# Designing a minibinder against a Rotaria PB1 domain-containing protein

The target is a PB1 domain-containing protein from Rotaria, possibly a single domain of it.

Target sequence: MVLFDLMMLSLLEVKSKFGAEFRRFELDRKNPIKFDDFHKLIEDLHGLQNIAFHITYLDKDGELLSINNDTIIEHMLRVYSGLLRIFVQRKGKEIVCQLDRETD

Starting minibinder sequence: QLVLKRIEFLMARKIADNNGNDGKSLYEVALRLEFVSGFTVIVHFEINAKSLAEAIRIAYRRARRIQ

This is the structural model for those sequences.
Amino acid sequence: MVLFDLMMLSLLEVKSKFGAEFRRFELDRKNPIKFDDFHKLIEDLHGLQNIAFHITYLDKDGELLSINNDTIIEHMLRVYSGLLRIFVQRKGKEIVCQLDRETD
Amino acid sequence: QLVLKRIEFLMARKIADNNGNDGKSLYEVALRLEFVSGFTVIVHFEINAKSLAEAIRIAYRRARRIQ
Repeated sequence: MVLFDLMMLSLLEVKSKFGAEFRRFELDRKNPIKFDDFHKLIEDLHGLQNIAFHITYLDKDGELLSINNDTIIEHMLRVYSGLLRIFVQRKGKEIVCQLDRETD
Repeated sequence: QLVLKRIEFLMARKIADNNGNDGKSLYEVALRLEFVSGFTVIVHFEINAKSLAEAIRIAYRRARRIQ
């Protein structure tokens, strides 16, 4: 079925790194994710609730560029094919208490 | 807030054999998540489980906690 092949062309594969932790996901180029939703997705995938972090990607020239708004997300979805590597780093001196709770 | 509307199963497979004494193997489970806002994402979970069926159940549980 050709439809599966067309769907794969519409997807951007992303590999996200936080320290030694990797997460892999695919974004729809045709319906771009908004930055606020992207930030929340990264937070949930790496378990970074209540932790300040920033996100960078490795561009075609080998430079790390910030992902911090919708325009950057639309750019990366438009211009990159194959695998996009992103890096998640805890912000410097900011300390955010983790919420500890007993489930059940 | 991310409000999950729908989860679609795409595929699951064993990617590594049991290499411990707990009877678990490594599985990949790919799910498409659709949110009320309209955005979608495909997430590839890597899950240690005793069976493919268990790996799929764990993947769904993890996906429902994305919020």

All structures and effects described here come from computational prediction, and none has been confirmed by experiment.

## Glutamate 28 to proline

Changing the binder's glutamate 28 to proline gives a mutant that is predicted to bind more weakly. Glu28, on the third strand, forms a salt bridge with the target's Arg24, whereas proline makes no stable contact. New packing of the binder's Ile42 against the target's Glu26 does not compensate. The lost charge pair is a likely cause, and proline also lacks the backbone NH used in strand pairing.

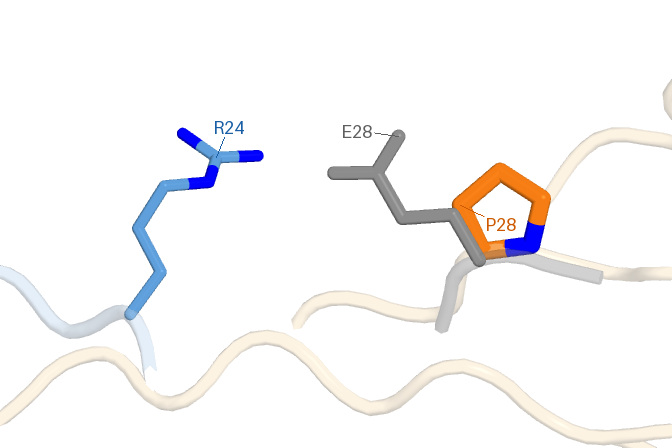
Binder glutamate 28 to proline beside the target's Arg24, with the old side chain in gray, the new one in orange and target residues in blue. Here and below, any dashes link polar atoms that lie close in one sampled model; the text counts only contacts that most of the models share.

## Isoleucine 42 to alanine and histidine 44 to phenylalanine

With isoleucine 42 changed to alanine and histidine 44 to phenylalanine, the binder ranks far worse and cannot be placed confidently on the target. In the starting design these fourth-strand residues pair backbone to backbone with a target strand, Ile42 with Glu26 and His44 with Arg24. His44 also packs against Arg24 and makes further hydrogen bonds to both target residues. Phenylalanine's ring cannot supply such bonds, and alanine favors strands less than isoleucine, so either could be responsible.

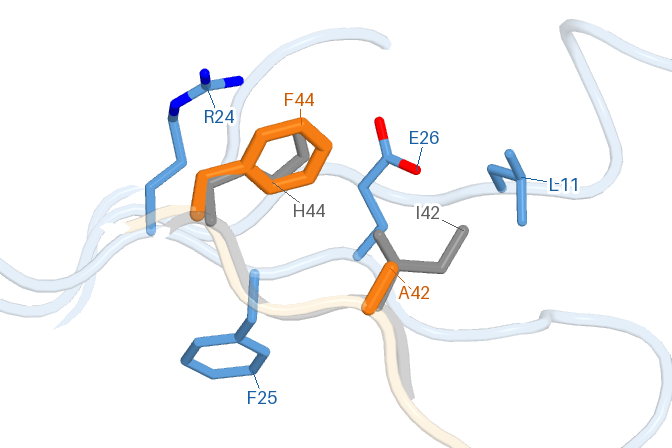
Binder isoleucine 42 to alanine and histidine 44 to phenylalanine, with the target's Leu11, Arg24, Phe25 and Glu26.

## Phenylalanine 39 to valine, histidine 44 to glutamine and isoleucine 66 to threonine

The predicted effect of phenylalanine 39 to valine, histidine 44 to glutamine and isoleucine 66 to threonine is strongly negative, and no reliable complex emerges. The binder's Phe39 normally rests on the target's Ile33, and its Ile66 on the target's Asp44. Both replacements offer less nonpolar surface, while glutamine keeps hydrogen-bonding groups but gives up the histidine ring. Their separate costs are unknown.

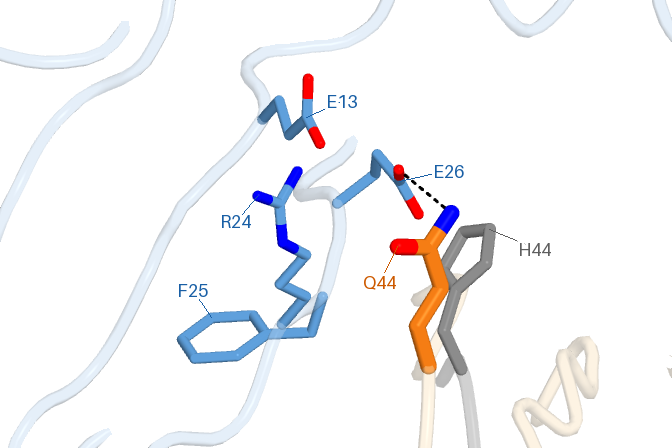
Binder histidine 44 to glutamine, with the target's Glu13, Arg24, Phe25 and Glu26.

## Phenylalanine 39 to valine and valine 41 to arginine

Pairing phenylalanine 39 to valine with valine 41 to arginine greatly reduces predicted binding and leaves the binder's position uncertain. Its Val41 sits against the target's Phe25 and Leu41, a hydrophobic patch that would be expected to reject a long, charged side chain. The smaller residue at binder position 39 may contribute too.

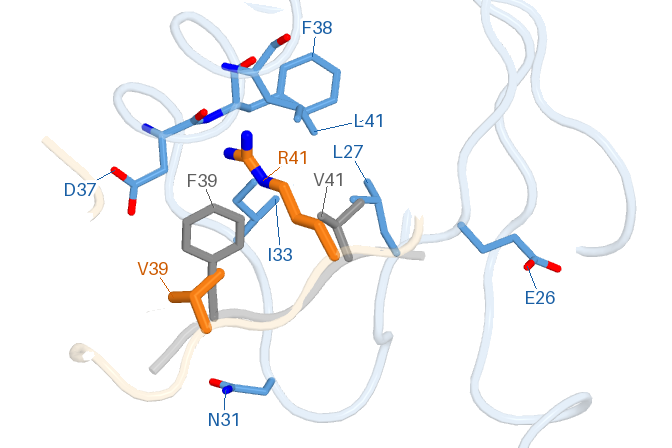
Binder valine 41 to arginine and phenylalanine 39 to valine, laid onto the earlier design's pose near the target's Leu27, Ile33, Phe38 and Leu41.

## Arginine 32 to threonine, serine 37 to valine and glycine 38 to alanine

A mutant carrying arginine 32 to threonine, serine 37 to valine and glycine 38 to alanine ranks much worse, with no trustworthy binding mode. Beforehand, the binder's Arg32 and Ser37 only graze the target's Met7 and Asp37, respectively, while its Gly38 makes a backbone hydrogen bond to the target's Asn31. Glycine at the start of the fourth strand may permit a turn that alanine strains, but this mutant cannot establish that.

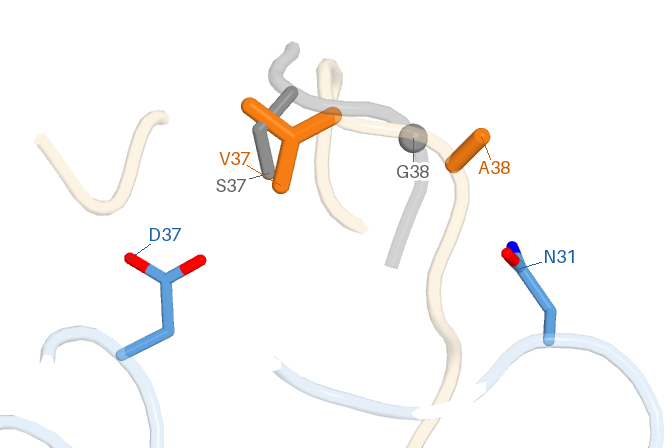
Binder glycine 38 to alanine and serine 37 to valine, with the target's Asn31 and Asp37.

## Serine 37 to glutamine

With serine 37 changed to glutamine, the binder is predicted to bind much more tightly. From its loop, serine hardly reaches Asp37 on the target's helix, whereas glutamine packs against it. The binder's Val41 also gains packing with the target's Leu27. A longer, neutral polar side chain plausibly spans the gap while remaining compatible with a carboxylate. This mutant becomes the best design so far.

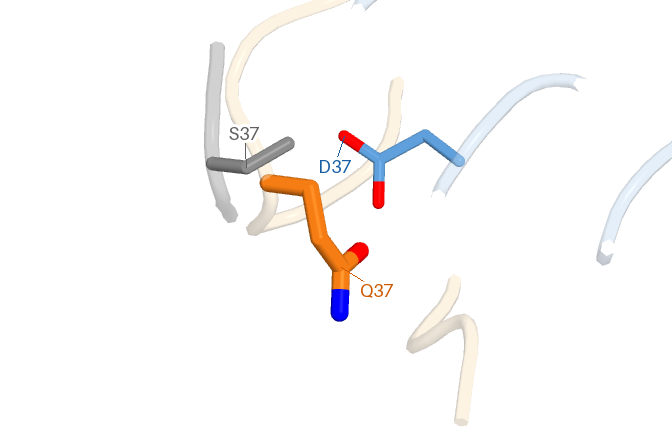
Binder serine 37 to glutamine, with the target's Asp37.

## Alanine 30 to proline and glutamine 67 to asparagine

Predicted binding is improved by alanine 30 to proline together with glutamine 67 to asparagine. Binder position 30, on the third strand, has no lasting target contact either way. The terminal Gln67 has none in the best design so far, and asparagine just brushes the target's Asp44. The binder's His44 gains packing on the target's Glu26, while its Val41 and Ile42 lose packing on the target's Leu27 and Leu11, respectively. These mixed shifts do not readily explain the gain. Both mutations are carried forward.

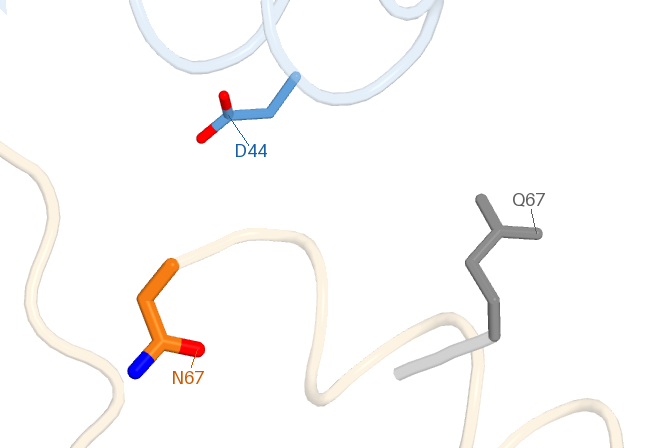
Binder glutamine 67 to asparagine beside the target's Asp44, with the old binder laid onto the new pose.

## Leucine 2 to phenylalanine

Mutating leucine 2 to phenylalanine has a large negative predicted effect, and the model no longer settles on a convincing complex. The binder's Leu2, in the N-terminal loop, nestles against Asp37, Lys40 and Leu41 on the target's helix. Since phenylalanine is hydrophobic too, shape is the likely problem: a broad, rigid ring may not fit where branched leucine does.

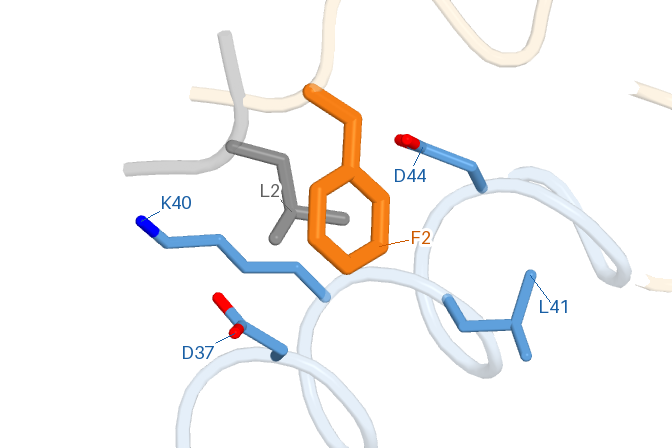
Binder leucine 2 to phenylalanine, with the target's Asp37, Lys40, Leu41 and Asp44.

## Glutamate 28 to methionine, valine 43 to alanine and asparagine 67 to serine

The combination of glutamate 28 to methionine, valine 43 to alanine and asparagine 67 to serine is predicted to bind far more weakly. Methionine loses the salt bridge to the target's Arg24. Alanine gives up valine's packing on the target's Leu45 and merely skims its Arg24 and Phe25, and serine drops the faint contact with its Asp44. The backbone bond from the binder's Gly38 to the target's Asn31 also disappears. Losing both a charge pair and hydrophobic packing could account for the decline.

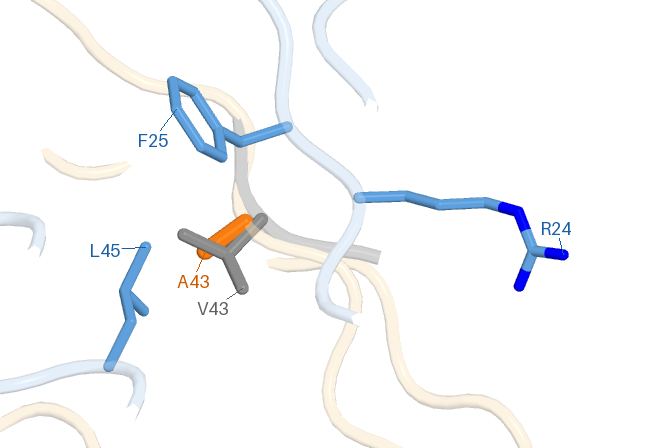
Binder valine 43 to alanine, with the target's Arg24, Phe25 and Leu45.

## Glycine 20 to glutamate

Predicted binding is essentially unchanged by glycine 20 to glutamate. Neither residue engages the target from this binder loop, so the added charge presumably faces solvent. The mutation is not kept.

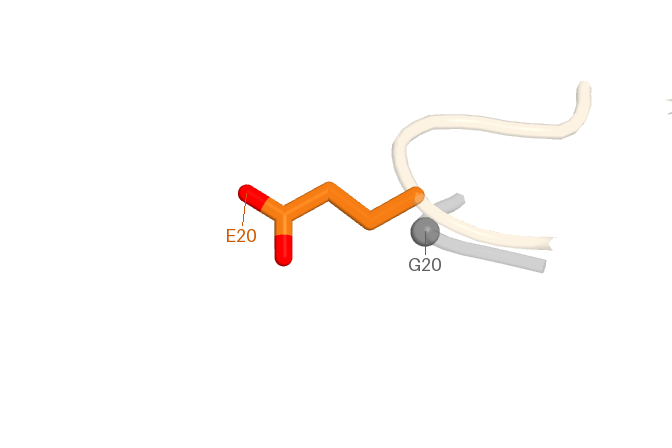
Binder glycine 20 to glutamate, with no target residue close enough to be drawn.

## Leucine 31 to threonine, leucine 52 to methionine and asparagine 67 to glutamine

Changing leucine 31 to threonine, leucine 52 to methionine and asparagine 67 back to glutamine makes the binder rank worse. Gln67 forms a backbone hydrogen bond to the target's Asp44. The binder's Val41 regains packing on the target's Leu27, and its His44 loses packing on the target's Glu26. That exchange gives no clear explanation. The two leucines, on the third strand and the helix, have no steady target contact, nor do their replacements, so any effect there probably acts through the binder's fold.

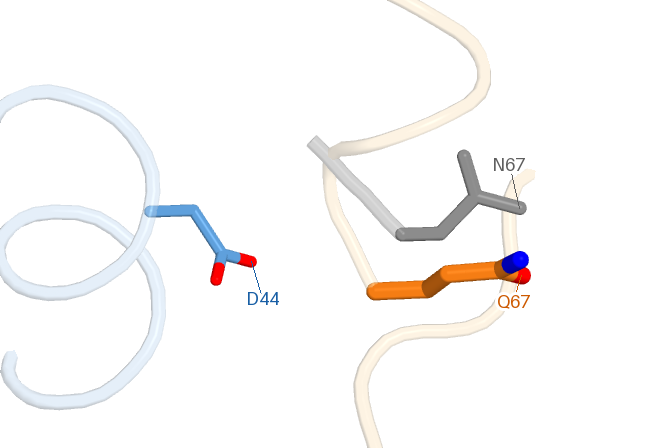
Binder asparagine 67 to glutamine, with the target's Asp44.

## Leucine 2 to tyrosine, glutamate 28 to tryptophan and glutamine 37 to asparagine

Predicted binding is sharply reduced by leucine 2 to tyrosine, glutamate 28 to tryptophan and glutamine 37 to asparagine, and the docking becomes unreliable. Each mutation has a plausible cost. Tyrosine puts another ring against the target's helix, tryptophan cannot form a salt bridge with the target's Arg24, and asparagine has less reach toward the target's Asp37.

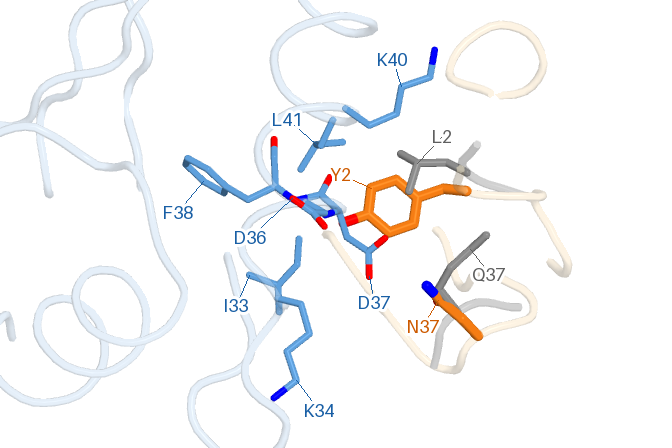
Binder leucine 2 to tyrosine and glutamine 37 to asparagine, laid onto the earlier design's pose near the target's Ile33, Asp37, Lys40 and Leu41.

## Glutamine 1 to threonine, leucine 2 to threonine and phenylalanine 39 to methionine

The mutant with glutamine 1 to threonine, leucine 2 to threonine and phenylalanine 39 to methionine ranks far worse, and its placement is unresolved. The binder's Gln1 has only a glancing contact with the target's Lys40, so the other two mutations are likelier causes. Threonine is shorter and more polar than Leu2, and flexible methionine replaces a ring that, in the best design so far, lies against both Ile33 and Asp37 of the target.

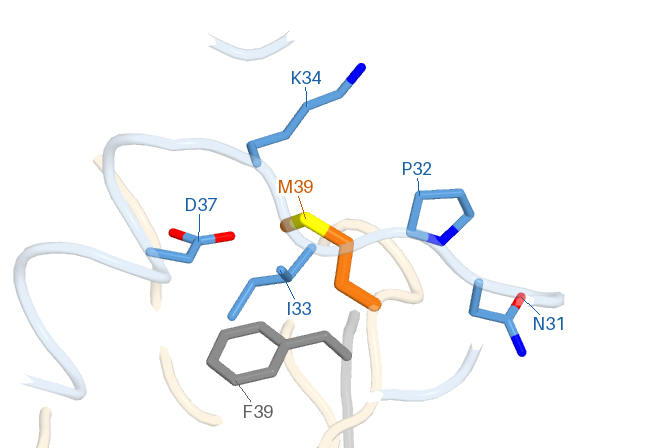
Binder phenylalanine 39 to methionine, with the target's Asn31, Pro32, Ile33, Lys34 and Asp37.

## Glutamine 1 to asparagine, asparagine 19 to lysine and glutamate 28 to aspartate

Together, glutamine 1 to asparagine, asparagine 19 to lysine and glutamate 28 to aspartate have a positive predicted effect. The binder's Asn1 still grazes the target's Lys40, its loop residue 19 remains without a stable contact, and its Asp28 preserves the salt bridge to the target's Arg24. Its His44 loses packing on the target's Glu26. The contacts do not reveal the source of the gain, though the shorter acid evidently still reaches its partner. All three mutations pass into the best design so far.

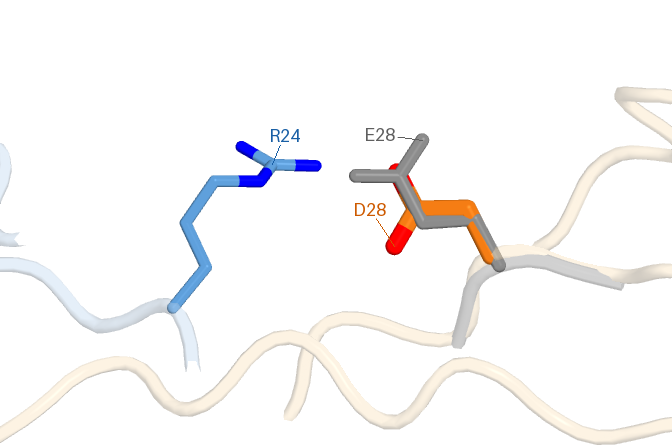
Binder glutamate 28 to aspartate, with the target's Arg24.

## Threonine 40 to arginine, histidine 44 to valine and isoleucine 66 to valine

With threonine 40 changed to arginine, histidine 44 to valine and isoleucine 66 to valine, the binder is predicted to bind much more weakly and finds no dependable orientation. Its Thr40 only skirts the target's Asp28, and an opposite charge there does not rescue this combination. Val44 cannot make side-chain hydrogen bonds to the target's strand, and Val66 offers less surface to the target's Asp44. Every mutant replacing the binder's His44 ranks far worse, though each carries other mutations.

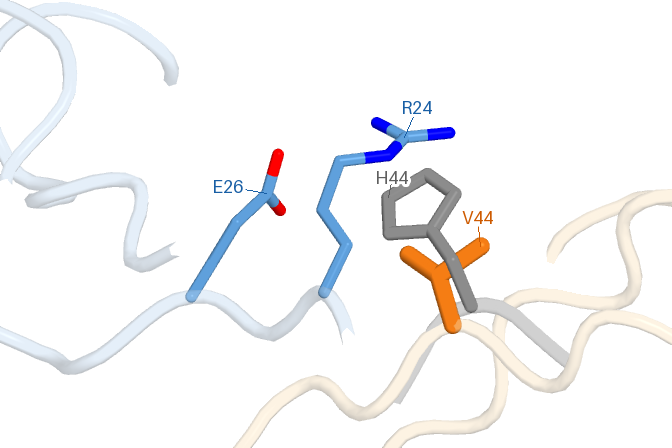
Binder histidine 44 to valine, with the target's Arg24 and Glu26.

## Aspartate 28 to threonine, arginine 32 to tryptophan and phenylalanine 39 to valine

Aspartate 28 to threonine, arginine 32 to tryptophan and phenylalanine 39 to valine give a strongly negative predicted effect. Threonine loses the salt bridge to the target's Arg24, and tryptophan loses arginine's slight contact with the target's Met7. The binder's Val39 still packs on the target's Ile33 and Asp37, but its Gln37 no longer packs on that aspartate, and its His44 loses the hydrogen bond to the target's Glu26. The missing acid at binder position 28 fits the earlier declines, although it may not act alone.

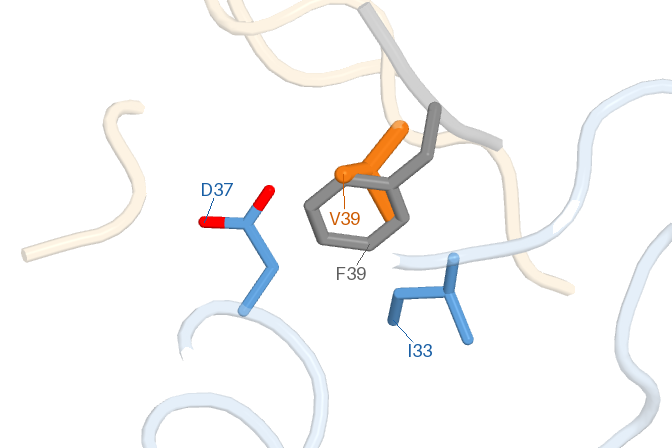
Binder phenylalanine 39 to valine, with the target's Ile33 and Asp37.

## The final design

The best design overall ranks far better than the start and has a confidently predicted interface. It carries glutamine 1 to asparagine, asparagine 19 to lysine, glutamate 28 to aspartate, alanine 30 to proline, serine 37 to glutamine and glutamine 67 to asparagine.

Final sequence: NLVLKRIEFLMARKIADNKGNDGKSLYDVPLRLEFVQGFTVIVHFEINAKSLAEAIRIAYRRARRIN

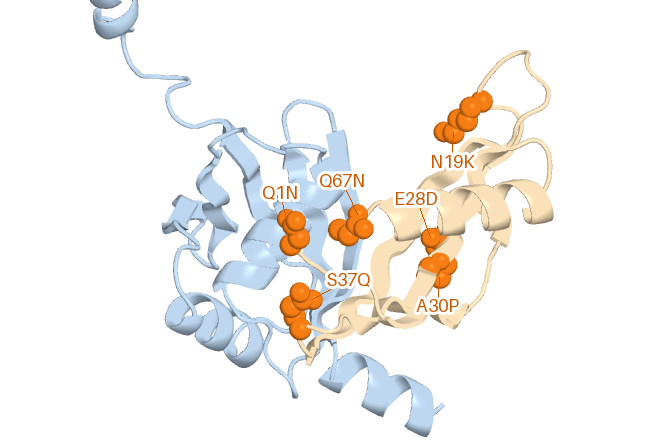
The whole final complex, with the target in pale blue, the binder in pale orange and side chains that differ from the start as orange spheres.

## What this target wants from a binder

The predictions favor a binder strand that pairs with the target's Arg24 and Glu26, here through the backbones of His44 and Ile42, with the histidine adding further hydrogen bonds. Beside it, they favor aspartate or glutamate at binder position 28 to meet the target's Arg24.

Hydrophobic packing in the modelled complex comes from the binder's Val41 on the target's Phe25 and Leu41, its Val43 on the target's Leu45, and its Phe39 on the target's Ile33 and Asp37. Along the target's helix, the predictions favor leucine at binder position 2 and the long, neutral glutamine at position 37, the one improvement traced to a single mutation. The binder's Ile66 and the backbone of its Asn67 complete the interface at the target's Asp44.

The best-isolated changes to avoid in the binder are phenylalanine at position 2 and proline at position 28, and every other loss of that acid also accompanies weaker predicted binding. Replacing Phe39 or His44, putting a charge at position 41 and shrinking Val43 all look unfavorable too, but that evidence comes only from combined mutations.